An exposed isoleucine near the start of a helix marks the site on this target, a DUF1311 domain-containing protein from Photobacterium. A 66-residue minibinder meets the site with two helices.

The target sequence is MSKLLTNVTLATAFLVPVFFSYANAAEPAGNSIVVQSCVENQNLDEQGLIHCYQQAEMTAKDQVFNLSGQGEHYKTSINKRCQQLEVQLKSNTTLIKSEKAAKIAACYANGWSNARDEVLNEKY

The starting binder is VPDNVDTLSAEELKALVAQTFFEIFETKQALERDPGNAEEYERRIAELSAENNVYIRAYYRAKRAA

Folding the sequences together gives this model.
Amino acid sequence: MSKLLTNVTLATAFLVPVFFSYANAAEPAGNSIVVQSCVENQNLDEQGLIHCYQQAEMTAKDQVFNLSGQGEHYKTSINKRCQQLEVQLKSNTTLIKSEKAAKIAACYANGWSNARDEVLNEKY
Amino acid sequence: VPDNVDTLSAEELKALVAQTFFEIFETKQALERDPGNAEEYERRIAELSAENNVYIRAYYRAKRAA
Repeated sequence: MSKLLTNVTLATAFLVPVFFSYANAAEPAGNSIVVQSCVENQNLDEQGLIHCYQQAEMTAKDQVFNLSGQGEHYKTSINKRCQQLEVQLKSNTTLIKSEKAAKIAACYANGWSNARDEVLNEKY
Repeated sequence: VPDNVDTLSAEELKALVAQTFFEIFETKQALERDPGNAEEYERRIAELSAENNVYIRAYYRAKRAA
């Protein structure tokens, strides 16, 4: 557990905030609560964050398939949306590969986490 | 799983969502390292997932009430 190597450099996210703030303002404040847990974890470096997103995706997908008969429907819509993002990122020349990987991982994490939250709300 | 989740604040519930999610993460890693005990780890993951879902639902109820 001590291998998380909490780097204070995670606090420097605000040193590049102007450009990414505009991107965030253009999208709804729509990270699911679980994906927010990844973003807010100060012990994660960039690869740890990508791994956290992947775990959020996998966990939520398992939950959706266990709770609902609509798992394949969600899979189709999430894959379509996130694959469109992947295509858009291939032509992007300002982001490095790791930043693109993080955005793609976040897309799947939010997609499945939002699907899980929808399924949970249908039961209440 | 506390009987009184609806008495918890949204902030407390968010912390419990994070805690149970990361426990699932750690348990999945333990399963990878020790697949001979897969049934026990999978049972624990299922228990944590159910608990995580309780806290997520309660969080959104608390946010709506605020």

Every structure and every change in binding here comes from computation, not measurement. Each candidate is one replacement in the template, the best design so far.

Binder Arg57, on helix 2, rests against target Leu120 and Tyr124. Would arginine 57 to tryptophan be worth keeping?

No, predicted binding declines sharply. The candidate cannot be placed reliably on the target, perhaps because a rigid double ring does not fit where a flexible chain does.

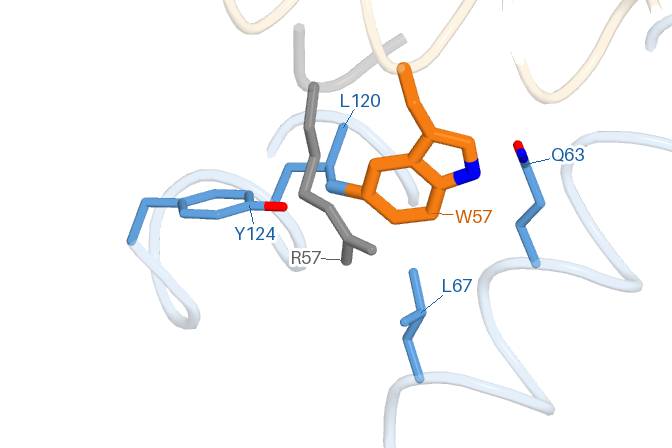
Arginine 57 to tryptophan near target Leu120 and Tyr124, with the old side chain gray, the new one orange and target residues blue. The close-ups each come from a single predicted structure, whose polar contacts are dashed; only those that persist from model to model count as bonds in the text.

Binder Phe21, on helix 1, nestles among target Val34, Cys38, Cys52, Gln55 and Ala56. Does phenylalanine 21 to leucine give a worse binder than the template?

Yes, it is predicted to be far worse. No dependable bound arrangement emerges. Leucine is also hydrophobic, but probably too small to replace an aromatic ring here.

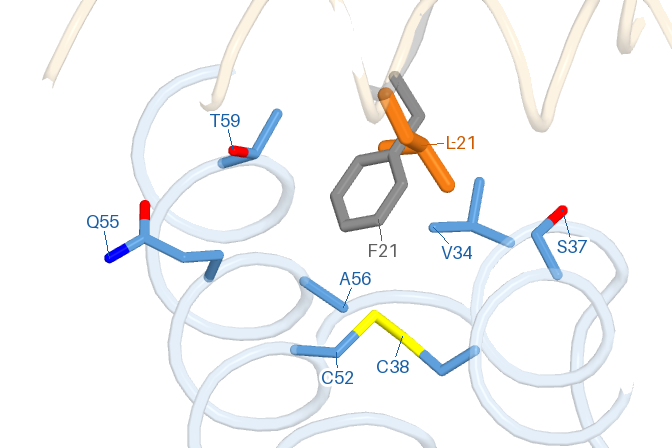
Phenylalanine 21 to leucine, overlaid on the earlier pose, among target Val34, Cys38 and Cys52.

Binder Ile24, on helix 1, only grazes target Thr59. Would you expect isoleucine 24 to aspartate to help engagement?

Yes, it is expected to help, and this candidate becomes the template. Asp24 just brushes target Gln55 and Thr59, but hydrogen bonds appear from binder Lys28 to target Thr59 and from binder Tyr60 to the backbone of target Ile33. The benefit may be indirect, with the carboxylate orienting Lys28 one turn away.

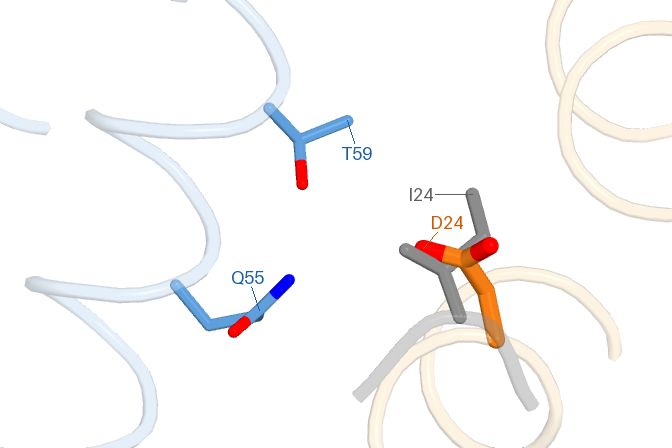
Isoleucine 24 to aspartate beside target Gln55 and Thr59.

Binder Ser49, on helix 2, hydrogen-bonds to target Gln63. Is serine 49 to glutamine better, worse or the same for binding?

Better, by prediction, so it joins the template. Gln49 lies against target Thr59, while binder Asn53 loses its hydrogen bond to target Gln63. The longer side chain's packing may outweigh the lost polar contacts.

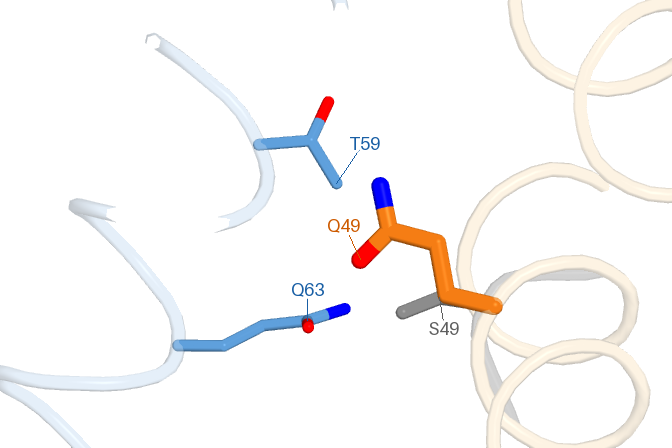
Serine 49 to glutamine with target Thr59 and Gln63.

Binder Ala18, on helix 1, makes faint contact with target Ser37. If alanine 18 to leucine were adopted, would it be worth keeping?

No, modelled binding falls steeply, leaving no trustworthy complex. The target helix probably passes too close to admit a larger side chain.

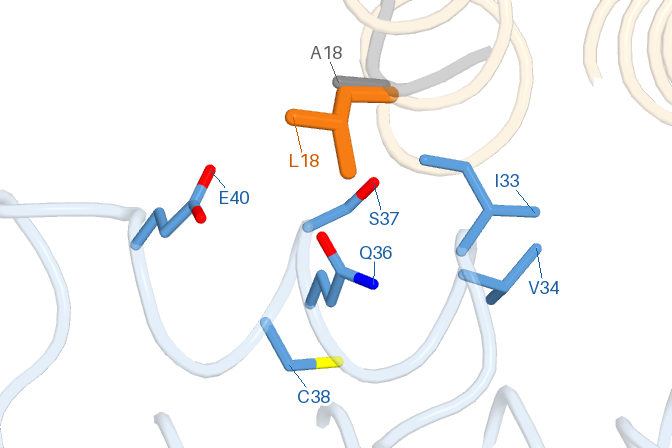
Alanine 18 to leucine, overlaid on the earlier pose, near target Ile33, Val34 and Ser37.

Binder Tyr60, on helix 2, packs against target Ile33 and Asp117, hydrogen-bonding to Asp117 and to the Ile33 backbone. Is the tyrosine 60 to tryptophan candidate worse at binding?

Yes, it is computed to be worse. Trp60 still bonds to target Asp117 and reaches Asn121, but both it and binder Ile56 lose touch with target Ile33. The larger ring may sit awkwardly here.

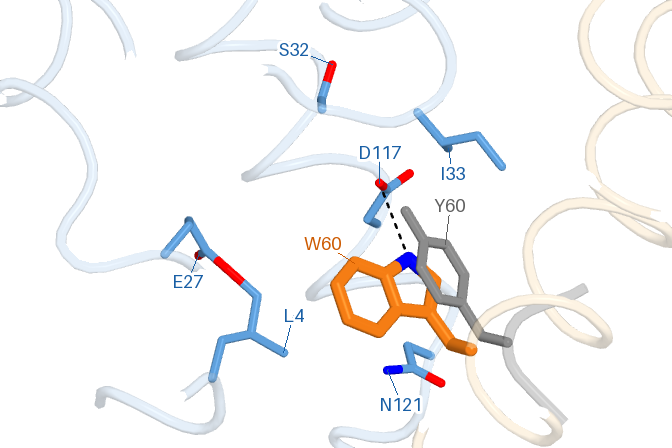
Tyrosine 60 to tryptophan among target Ile33, Asp117 and Asn121.

Binder Phe25, on helix 1, covers target His51, Cys52 and Gln55. Should phenylalanine 25 to isoleucine help the binder engage?

Yes, predicted binding improves, and the template takes on Ile25. Of those target residues it keeps only Gln55, but binder Lys28 gains a hydrogen bond to that glutamine and binder Ile56 reaches target Val34. A compact side chain may let the rest of the interface settle closer.

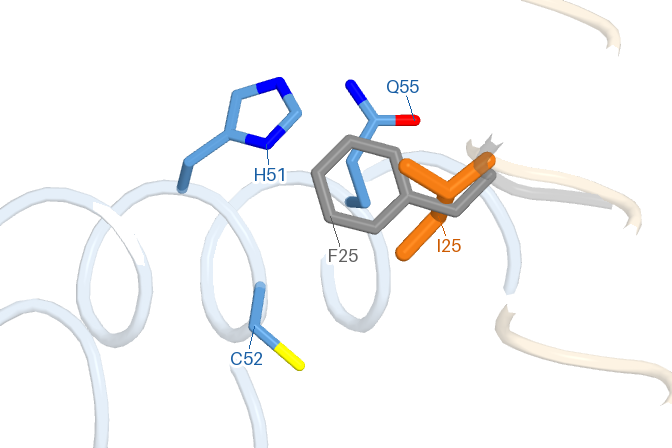
Phenylalanine 25 to isoleucine facing target His51, Cys52 and Gln55.

Binder Arg57 still lies along target Leu120 and Tyr124. Does arginine 57 to methionine leave binding better, worse or the same?

About the same in the model, so arginine stays. Met57 touches only target Leu120. Binder Asn53 regains its bond to target Gln63, while binder Phe21 and Lys28 lose contact with target Gln55. A flexible chain seems to matter more here than charge.

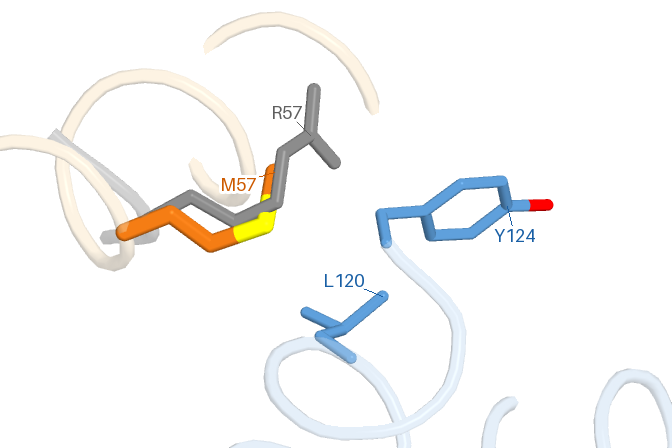
Arginine 57 to methionine beside target Leu120 and Tyr124.

Binder Ile25 leans on target Gln55. Would isoleucine 25 to arginine be worth adopting?

No, predicted binding declines. Arg25 touches target His51 and Gln55 and hydrogen-bonds to the histidine, but binder Lys28 loses its bond to Gln55. Like phenylalanine, arginine may take up room that its neighbors use better.

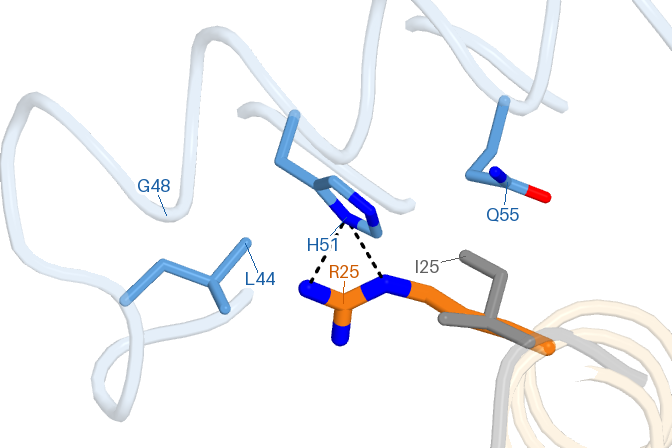
Isoleucine 25 to arginine near target His51 and Gln55.

Binder Phe21 fills the patch formed by target Val34, Cys38, Cys52, Gln55 and Ala56. Is phenylalanine 21 to tryptophan worse than the template?

No, their predicted binding is comparable, and the template is unchanged. Trp21 trades target Cys38 for Thr59, and binder Ile25 picks up target Cys52. Given the leucine result, this patch appears to want a broad aromatic face.

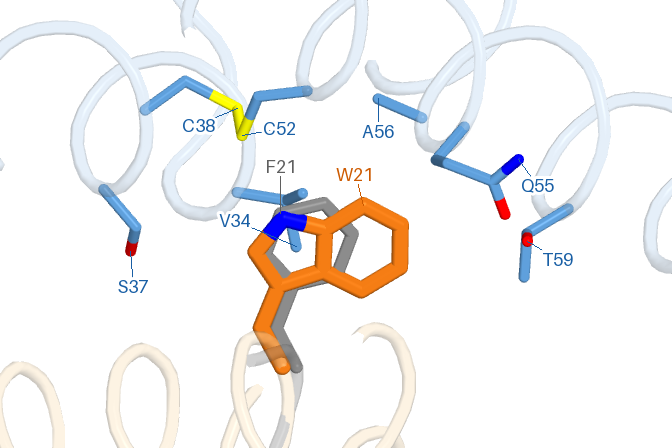
Phenylalanine 21 to tryptophan among target Val34, Cys38, Cys52 and Thr59.

Binder Gln19, on helix 1, has no lasting contact with the target. Would you expect glutamine 19 to lysine to help?

No, modelled engagement seems unaffected, and glutamine remains. Lysine finds no steady partner either, which probably explains why the added charge matters little.

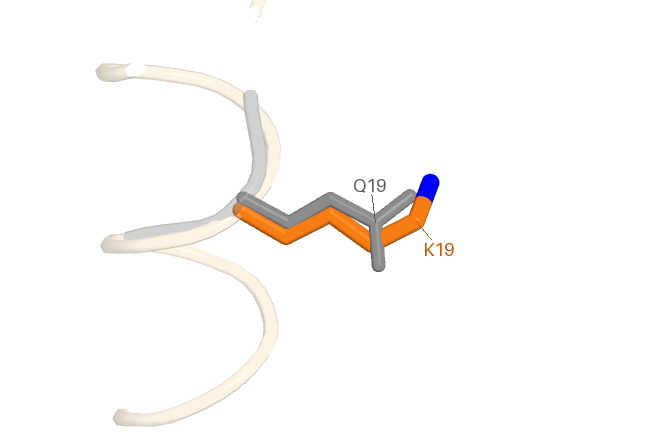
Glutamine 19 to lysine, with no target residue near enough to draw.

Binder Tyr59, on helix 2, sits against target Ile33. Is tyrosine 59 to phenylalanine better, worse or the same?

Much the same by prediction, so tyrosine is retained. Phe59 makes the same contact, suggesting that the ring does the work without the hydroxyl.

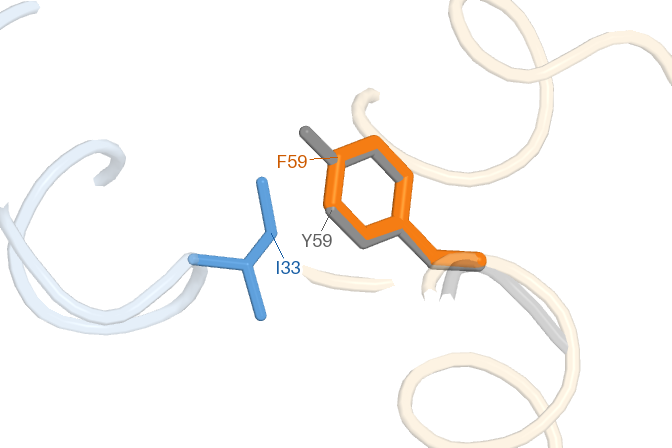
Tyrosine 59 to phenylalanine beside target Ile33.

Binder Gln49 rests on target Thr59. Would glutamine 49 to tyrosine be worth keeping?

No, computed binding drops greatly. Tyr49 lies on target Gln63 instead, binder Lys28 loses its bonds to target Gln55 and Thr59, and binder Asn53 leaves target Leu120. The bulky ring probably shifts the binder out of position.

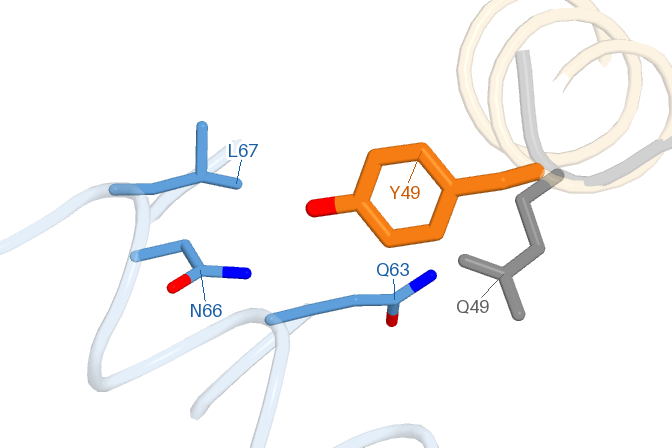
Glutamine 49 to tyrosine, with the old binder overlaid on the new pose, near target Gln63, Asn66 and Leu67.

Binder Tyr60 bridges target Ile33 and Asp117 through packing and hydrogen bonds. Does tyrosine 60 to phenylalanine make binding worse?

No, the two are predicted to be comparable, and the template stands. Phe60 packs against target Asp117 without the hydrogen bonds or the Ile33 contact. Binder Ile56 loses target Ile33 and Val34, while binder Lys14 gains packing against target Gln36. Since these losses are tolerated, tryptophan's earlier penalty more likely reflects its size.

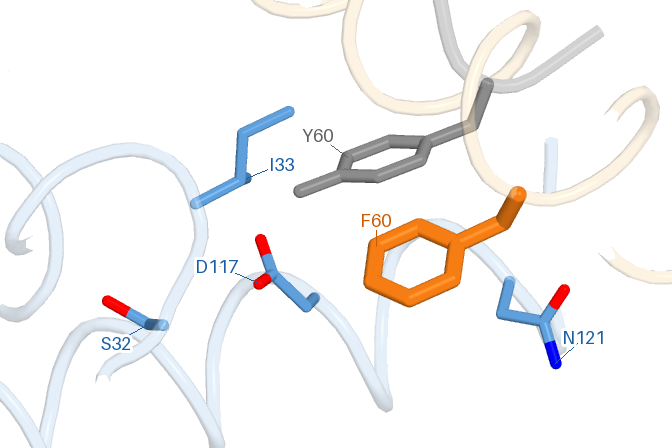
Tyrosine 60 to phenylalanine among target Ile33, Asp117 and Asn121.

Binder Lys28, on helix 1, hydrogen-bonds to target Gln55 and Thr59. Would you expect lysine 28 to threonine to aid engagement?

No, it is expected to hinder it. Thr28 scarcely reaches target Gln55, and binder Gln49 loses target Thr59, although binder Gln29 now meets target His51. Threonine is probably too short to supply lysine's bonds.

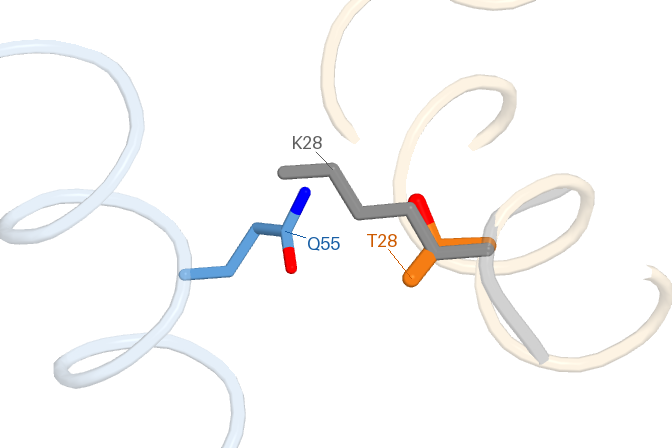
Lysine 28 to threonine, with the old binder overlaid on the new pose, beside target Gln55.

Binder Arg57 spans target Leu120 and Tyr124. Is arginine 57 to lysine better, worse or the same?

Predicted binding is about the same, so the replacement is not kept. Like methionine, lysine holds target Leu120 and lets go of Tyr124, suggesting that a slender chain on the leucine is enough.

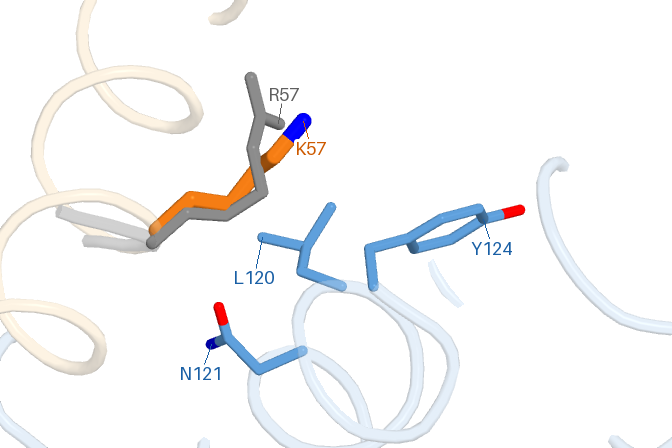
Arginine 57 to lysine near target Leu120, Asn121 and Tyr124.

The best design combines isoleucine 24 to aspartate, phenylalanine 25 to isoleucine and serine 49 to glutamine. Its interface is modelled with confidence, and it is predicted to bind far better than the starting binder.

Its sequence is VPDNVDTLSAEELKALVAQTFFEDIETKQALERDPGNAEEYERRIAELQAENNVYIRAYYRAKRAA

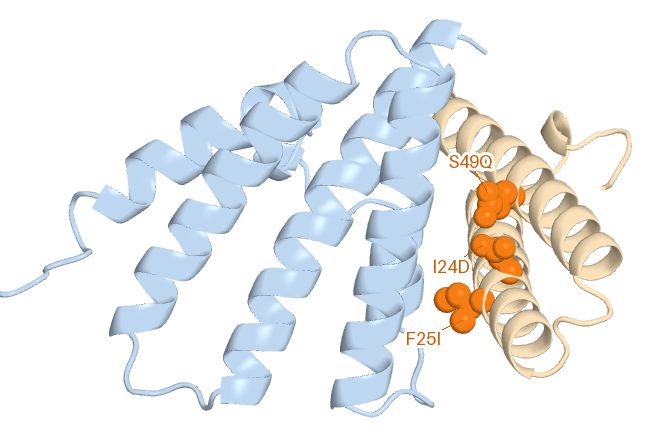
The final complex, with the target pale blue, the binder pale orange and the side chains that differ from the start as orange spheres.

On binder helix 1, the predictions favor an aromatic ring at 21 against target Val34 and Cys52, a small residue at 18, aspartate at 24, compact isoleucine at 25 and a long hydrogen-bond donor at 28 for target Gln55 and Thr59. On helix 2, they favor glutamine at 49, a flexible chain at 57 along target Leu120, and single aromatic rings at 59 and 60, with or without hydroxyls. Binder Lys14, Val17, Phe22 and Ile56 also line the modelled interface, though no replacement tests them. The predictions argue most strongly against leucine at 18 or 21 and bulky rings at 49 or 57, and also against arginine at 25, threonine at 28 and tryptophan at 60.